The target was BUB3 from Giardia intestinalis.

Target sequence: MAVVSGGADGNVLNTSIGKRTTSLMGRHAAPVREVRVLPSNRNIVISGSWDSHVAAWDIRTAASVPSTHEVARVGSPPPLSKIAAGGKVFCMDARGSRALLGLSSRTVQMWDCLPTNDLGSSSLFKQVLVRESPLKH

Starting minibinder sequence: NKIFYFPFRNPKNTKMAEFMLKQILKIVKNLSSEEQKELFEFLEELIESNKNADFDDDDDNYFYLSIVIIVD

This is the structural model for those sequences.
Amino acid sequence: MAVVSGGADGNVLNTSIGKRTTSLMGRHAAPVREVRVLPSNRNIVISGSWDSHVAAWDIRTAASVPSTHEVARVGSPPPLSKIAAGGKVFCMDARGSRALLGLSSRTVQMWDCLPTNDLGSSSLFKQVLVRESPLKH
Amino acid sequence: NKIFYFPFRNPKNTKMAEFMLKQILKIVKNLSSEEQKELFEFLEELIESNKNADFDDDDDNYFYLSIVIIVD
């Protein structure tokens, strides 16, 4: 059983229950507001942060840490992909292969998270829609 | 495999944390007693490590923790 977490310390962690292991998937420069597992590919974790970025991480390639108290000493692995959303991420949901973002600028964005085994190019993420939201939730 | 999402945002005192932990229990009932204990100990530690120093109800400080539980 695995627990993926993202929180105010900016760390995206993967913890295996039973094995008692914690791994650093990566780090944001500001609080992580949301983490989600991509429904279309459950090896992909998406995180949205107040650092105005959305990142994708491979659950299988995280850096091992001795304990949650020592995460700050571990260098952050690179993400599979990282995009500048243009505002702090306030909420994020993942549906199918797509991510829906609510930003601090009252903007809603949708990104397609391309299912590819070859991630050598720039984008797991392809922007599908940008709209200004009149409602704040 | 089943995936469960838990947003912990500005949780109040231990009463709210206990309620959220009880909801997790219903979802992971197939774990051994030892695994359930390990999970709860880890979640409590994680919640504590992600609080601002000296969290209180005045709310100039807020707490964020987003968790996804993946059950094989």

All structures and binding outcomes here are computed predictions, with no measurements behind them.

The first variant changed Leu65 to Tyr in the binder's second strand, where leucine had only grazed the target's Ser5, Gly6 and Gly7. Introduced into the starting design, it produced a loss in predicted binding and was dropped. The complex could not be modelled reliably, so no contacts were available to explain the loss.

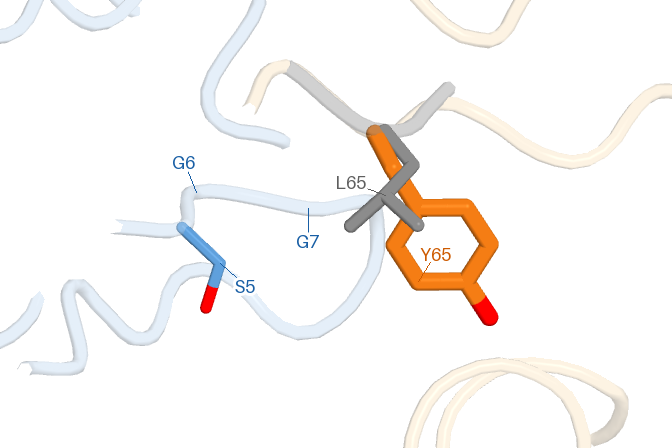
Leu65 to Tyr, with the old side chain in gray, the new one in orange, and target Ser5, Gly6 and Gly7 in blue. Dashes in these pictures mark polar contacts in a single prediction; the text goes by what most predictions agree on, which may be fewer bonds.

Glu38 to Ala shortened a residue in the binder's second helix. The glutamate had rested against target Ile17 and Arg20, hydrogen-bonded to the backbone of Gly18 and Arg20, and formed a salt bridge with Arg20. Incorporating alanine left predicted affinity about the same, so the starting design stayed. Ala38 kept only glancing contact, but binder Phe42 reached target Ile17 and binder Phe55 reached target Trp50, perhaps compensating.

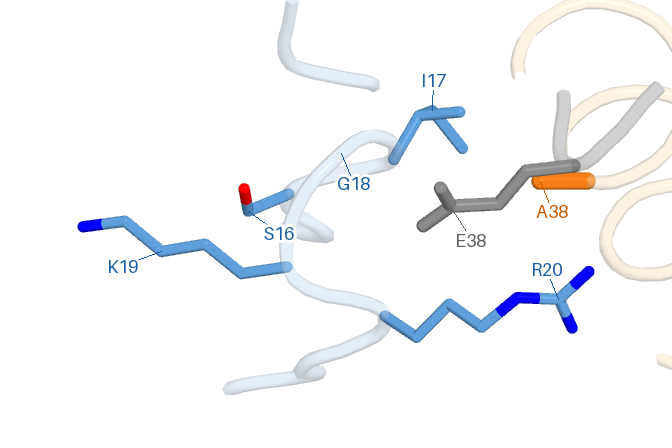
Glu38 to Ala beside the target stretch from Ser16 to Arg20.

In the same helix, Glu45 to Lys reversed the charge of a residue hydrogen-bonded to target Thr68 and His69. The change did not appreciably alter modelled affinity and was not kept. Lysine found no lasting partner, suggesting that those bonds contributed little overall.

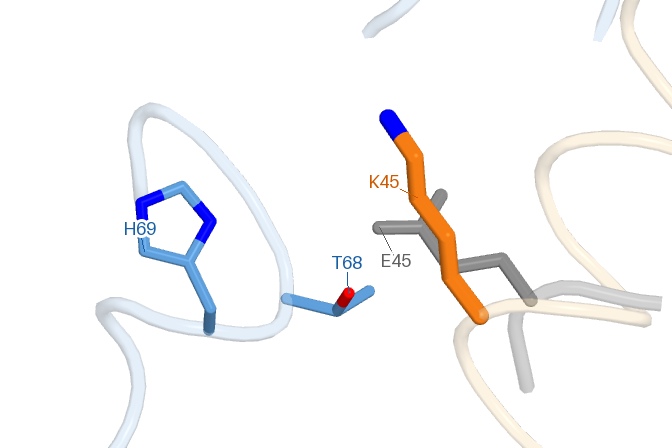
Glu45 to Lys near target Thr68 and His69.

Phe55 to Tyr added a hydroxyl to a binder loop residue with no consistent target contact. With tyrosine in place, predicted affinity rose, and this variant became the running best. Tyr55 lay against target Ala30, Pro31 and Trp50, while binder Asp57 gained a salt bridge to target Lys88. Proline and tryptophan offer good surfaces for an aromatic ring, so steadier packing there probably helped.

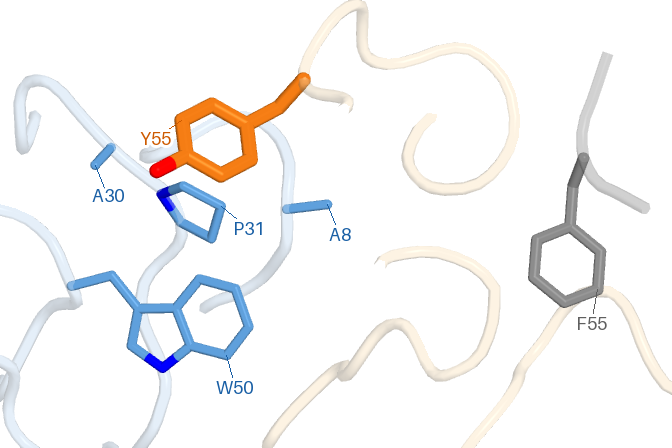
Phe55 to Tyr near target Ala30, Pro31 and Trp50, with the old binder overlaid on the new pose.

Glu38 to Val put a branched, nonpolar side chain in place of the binder glutamate that engaged target Ile17, Gly18 and Arg20. Computed binding was weaker, and glutamate stayed. Valine still touched Ile17 and Arg20 but made none of the polar bonds. Alanine had shed those without penalty, so valine's poorer fit to a helix may have mattered.

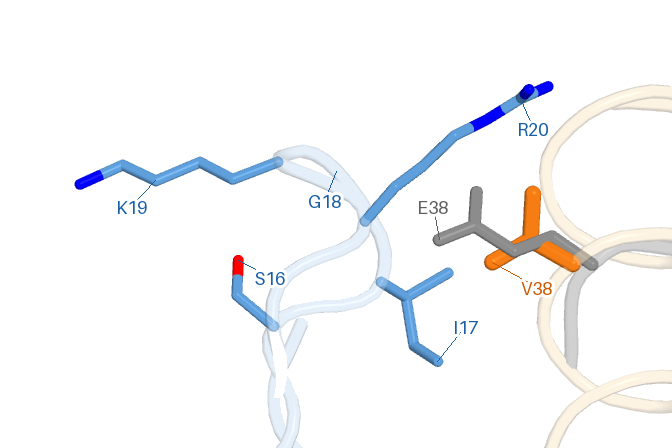
Glu38 to Val beside target Ile17, Gly18 and Arg20.

The Asn10 to Leu variant altered a position in the binder's first strand that had no stable contact with BUB3. It was predicted to be the stronger binder and became the running best. Leu10 made no stable contact either. Elsewhere, binder Glu41 gained a salt bridge to target Arg20, while other contacts came and went. The benefit may have been indirect, perhaps through the binder's own fold.

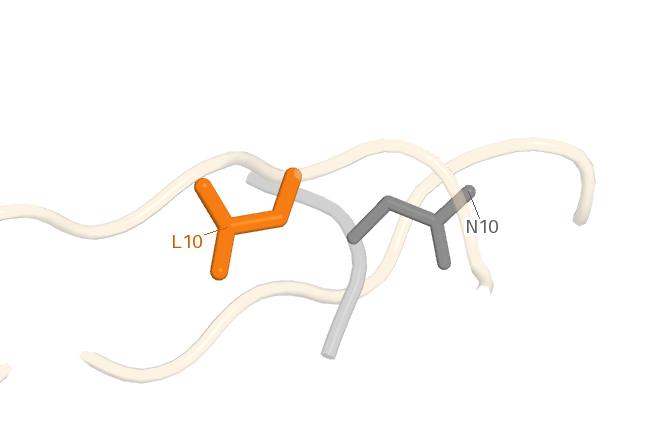
Asn10 to Leu, with no target residue near enough to show.

Asn50 to Tyr enlarged a residue in the binder's second helix that sat against target Gly7 and Asp9 and hydrogen-bonded to the backbone of Ala8 and Asp9. Introduced into the running best, it produced a large loss in predicted binding and was discarded. Tyrosine still touched Gly7 and hydrogen-bonded to Asp9, but the backbone bonds were gone. The small amide likely had a geometry that the ring could not reproduce.

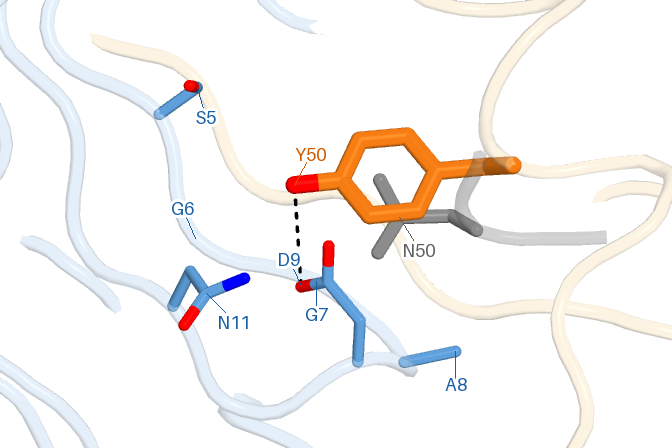
Asn50 to Tyr beside target Gly7, Ala8 and Asp9.

Phe42 to Tyr modified a ring on the same helix that nestled against target Val3, Thr15 and Thr68. Incorporating it made little difference to expected affinity, so phenylalanine stayed. Tyrosine retained those neighbours, reached target Ile17 and hydrogen-bonded to Thr15. Binder Glu38 meanwhile lost its bonds to the target backbone, possibly cancelling any benefit.

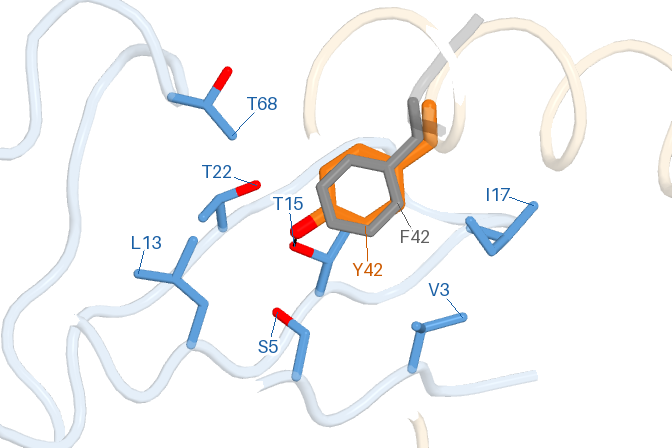
Phe42 to Tyr among target Val3, Thr15, Ile17 and Thr68.

Asn50 to Ile replaced the binder amide that bonded to the backbone of target Ala8 and Asp9. This change decreased modelled affinity and was set aside. Isoleucine touched both residues, but its side chain cannot form hydrogen bonds, which again pointed to their importance here.

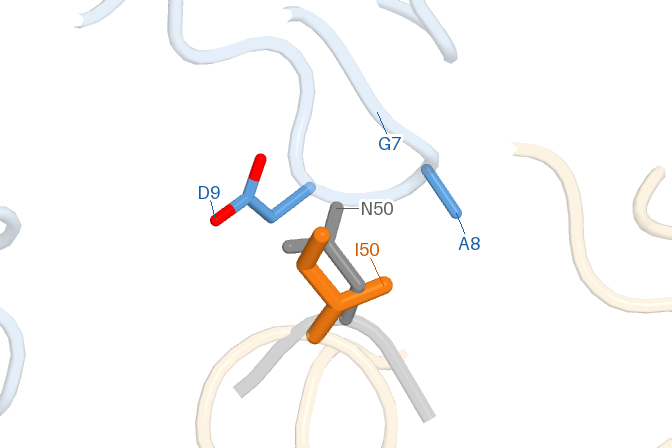
Asn50 to Ile near target Gly7, Ala8 and Asp9.

Ile67 to Leu reshaped a side chain in the binder's second strand that brushed target Val3, Val4, Ser5 and Val35. When leucine went in, predicted affinity held, and the running best stood. Leu67 fitted more closely against Val3 and Ser5, apparently too modest a change to matter.

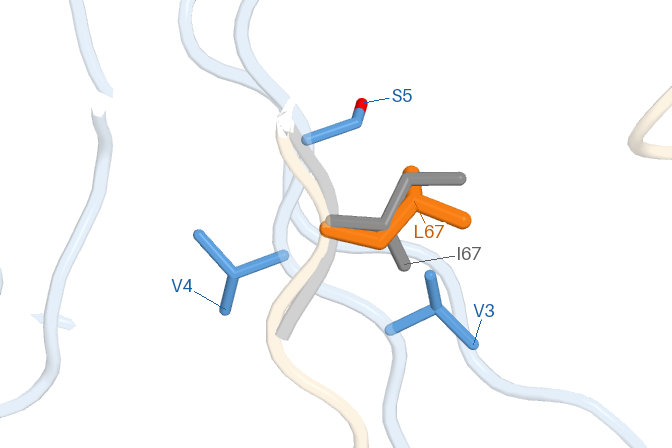
Ile67 to Leu alongside target Val3, Val4 and Ser5.

Arg9 to Asp reversed a charge in the binder's first strand. The arginine had been near the like-charged target Arg33 at the start, but had no persistent contact in the running best. Computed binding was essentially unaltered, and arginine stayed. Aspartate formed no lasting salt bridge, which probably explained the lack of effect.

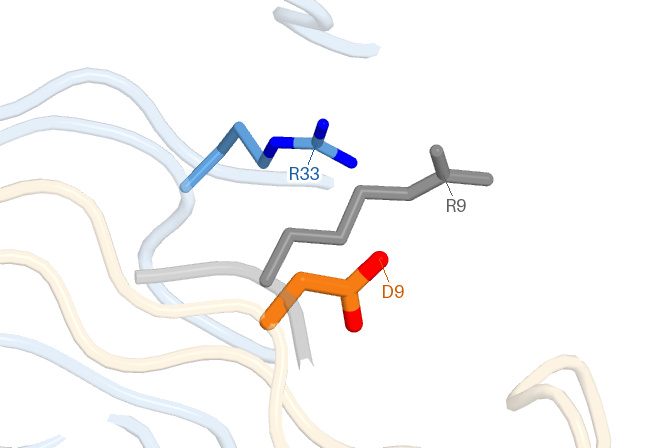
Arg9 to Asp near target Arg33.

The Lys2 to Glu variant reversed another charge in that strand, where lysine had only skimmed target Arg42. It was predicted to be neither stronger nor weaker and was not kept. Despite its complementary charge, Glu2 did not settle against the target.

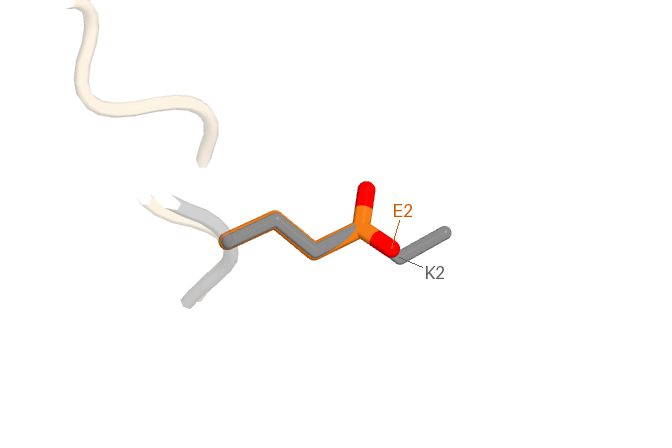
Lys2 to Glu, with no target residue close enough to appear.

Glu38 to Ala was then tried in the binder carrying Tyr55 and Leu10, where glutamate still engaged target Ile17, Gly18 and Arg20. It produced a gain in predicted binding and became the running best. Ala38 made only faint contact, while binder Leu39 met target Met1 and binder Phe42 met target Ile17. With binder Glu41 now paired to Arg20, Glu38 may have become redundant, letting a small, helix-friendly residue help where it had earlier been neutral.

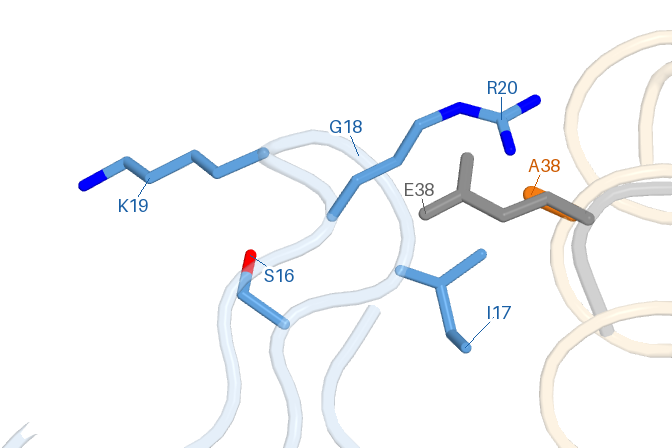
Glu38 to Ala near target Ile17, Gly18 and Arg20.

Pro7 to Asp put a charge at a site in the binder's first strand with no regular target partner. Incorporating it reduced predicted affinity, so proline stayed. Asp7 formed a salt bridge with target Arg36 but also sat near target Glu34, which lost its hydrogen bond to binder Tyr5. Repulsion between the acids, or the loss of proline's rigidity, may have outweighed the new pairing.

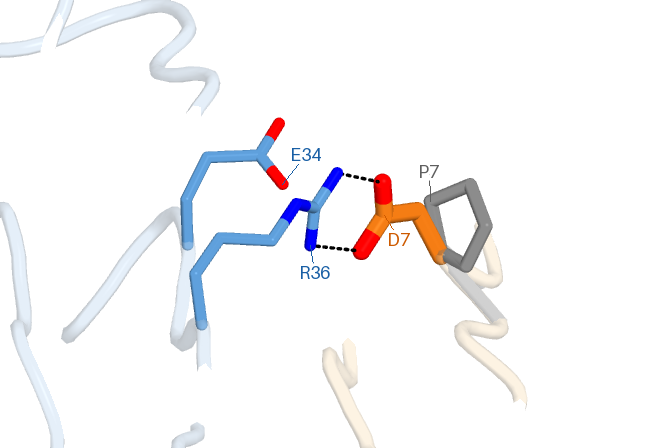
Pro7 to Asp near target Glu34 and Arg36.

Ile70 to Phe enlarged a residue in the binder's second strand that shared a backbone hydrogen bond with target Ala2. The change left modelled affinity much as it was and was not carried forward. Phenylalanine kept that bond and added packing against target Ala2, Val4, Val37 and Ile59. The contacts did not explain why this brought no gain.

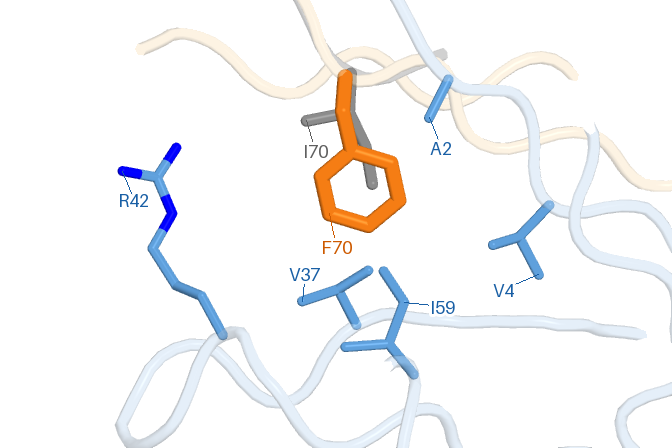
Ile70 to Phe among target Ala2, Val4, Val37 and Ile59.

Asn50 to Tyr was also tried in the Ala38 binder, whose asparagine still bonded to the backbone of target Ala8 and Asp9. When tyrosine went in, predicted affinity fell, and the running best was unchanged. Tyr50 lay against both residues but bonded to the backbone of target Gly7 instead, apparently a poor substitute.

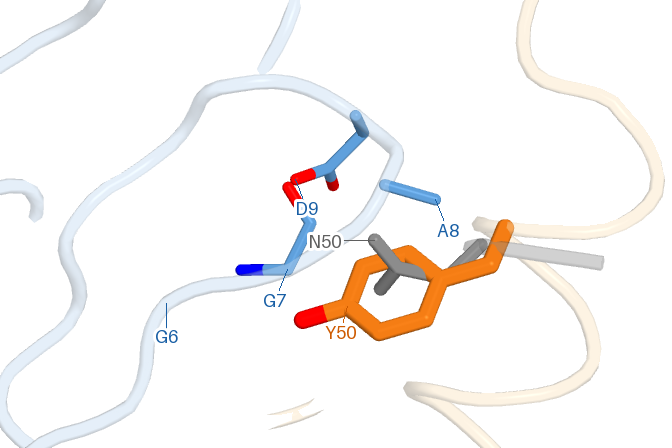
Asn50 to Tyr beside target Gly6, Gly7, Ala8 and Asp9.

Glu41 to Asp shortened the acid in the binder's second helix that paired with target Arg20. Computed binding was about the same, and glutamate stayed. Aspartate preserved the salt bridge, suggesting that either length could serve.

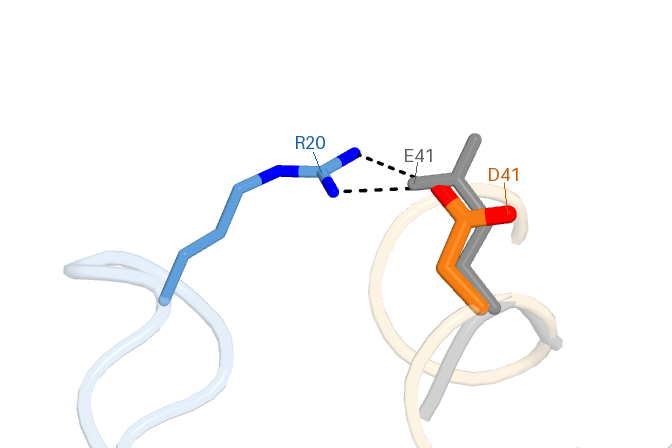
Glu41 to Asp beside target Arg20.

The best design overall combined three substitutions: Asn10 to Leu, Glu38 to Ala and Phe55 to Tyr. It was predicted to bind far better than the starting design, with a confidently modelled interface.

Final sequence: NKIFYFPFRLPKNTKMAEFMLKQILKIVKNLSSEEQKALFEFLEELIESNKNADYDDDDDNYFYLSIVIIVD

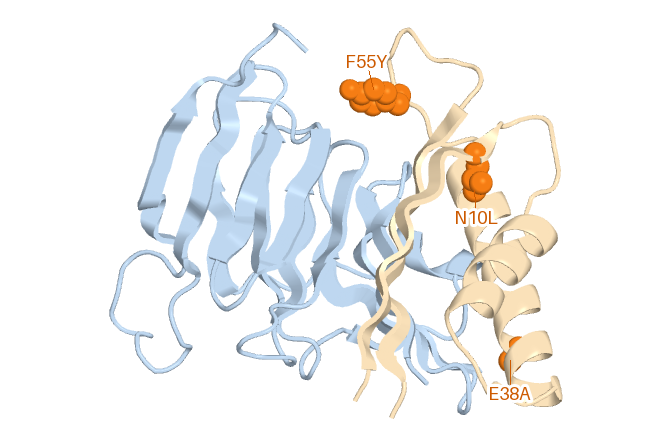
The whole final complex, with BUB3 in pale blue, the binder in pale orange and the substituted side chains as orange spheres.

The predictions favored a binder that paired a strand with the target's N-terminal segment, through backbone hydrogen bonds from binder Tyr64, Ser66, Val68 and Ile70 to target Ala8, Gly6, Val4 and Ala2. Alongside it, the binder's nonpolar Leu39 and aromatic Phe42 covered target Met1, Val3 and Ile17. The clearest side-chain preferences in the binder were asparagine at 50, bonding to the backbone of target Ala8 and Asp9, and tyrosine at 55, against target Ala30, Pro31 and Trp50. Leucine was favored at binder position 10 without direct contact, as was alanine at 38 in a design where an acid at 41 paired with target Arg20.

The substitutions to avoid, by these predictions, were tyrosine or isoleucine at binder position 50, tyrosine at 65, valine at 38 and aspartate at 7. Extra packing at 67 or 70 and charge reversals at 2, 9 or 45 brought no clear predicted benefit.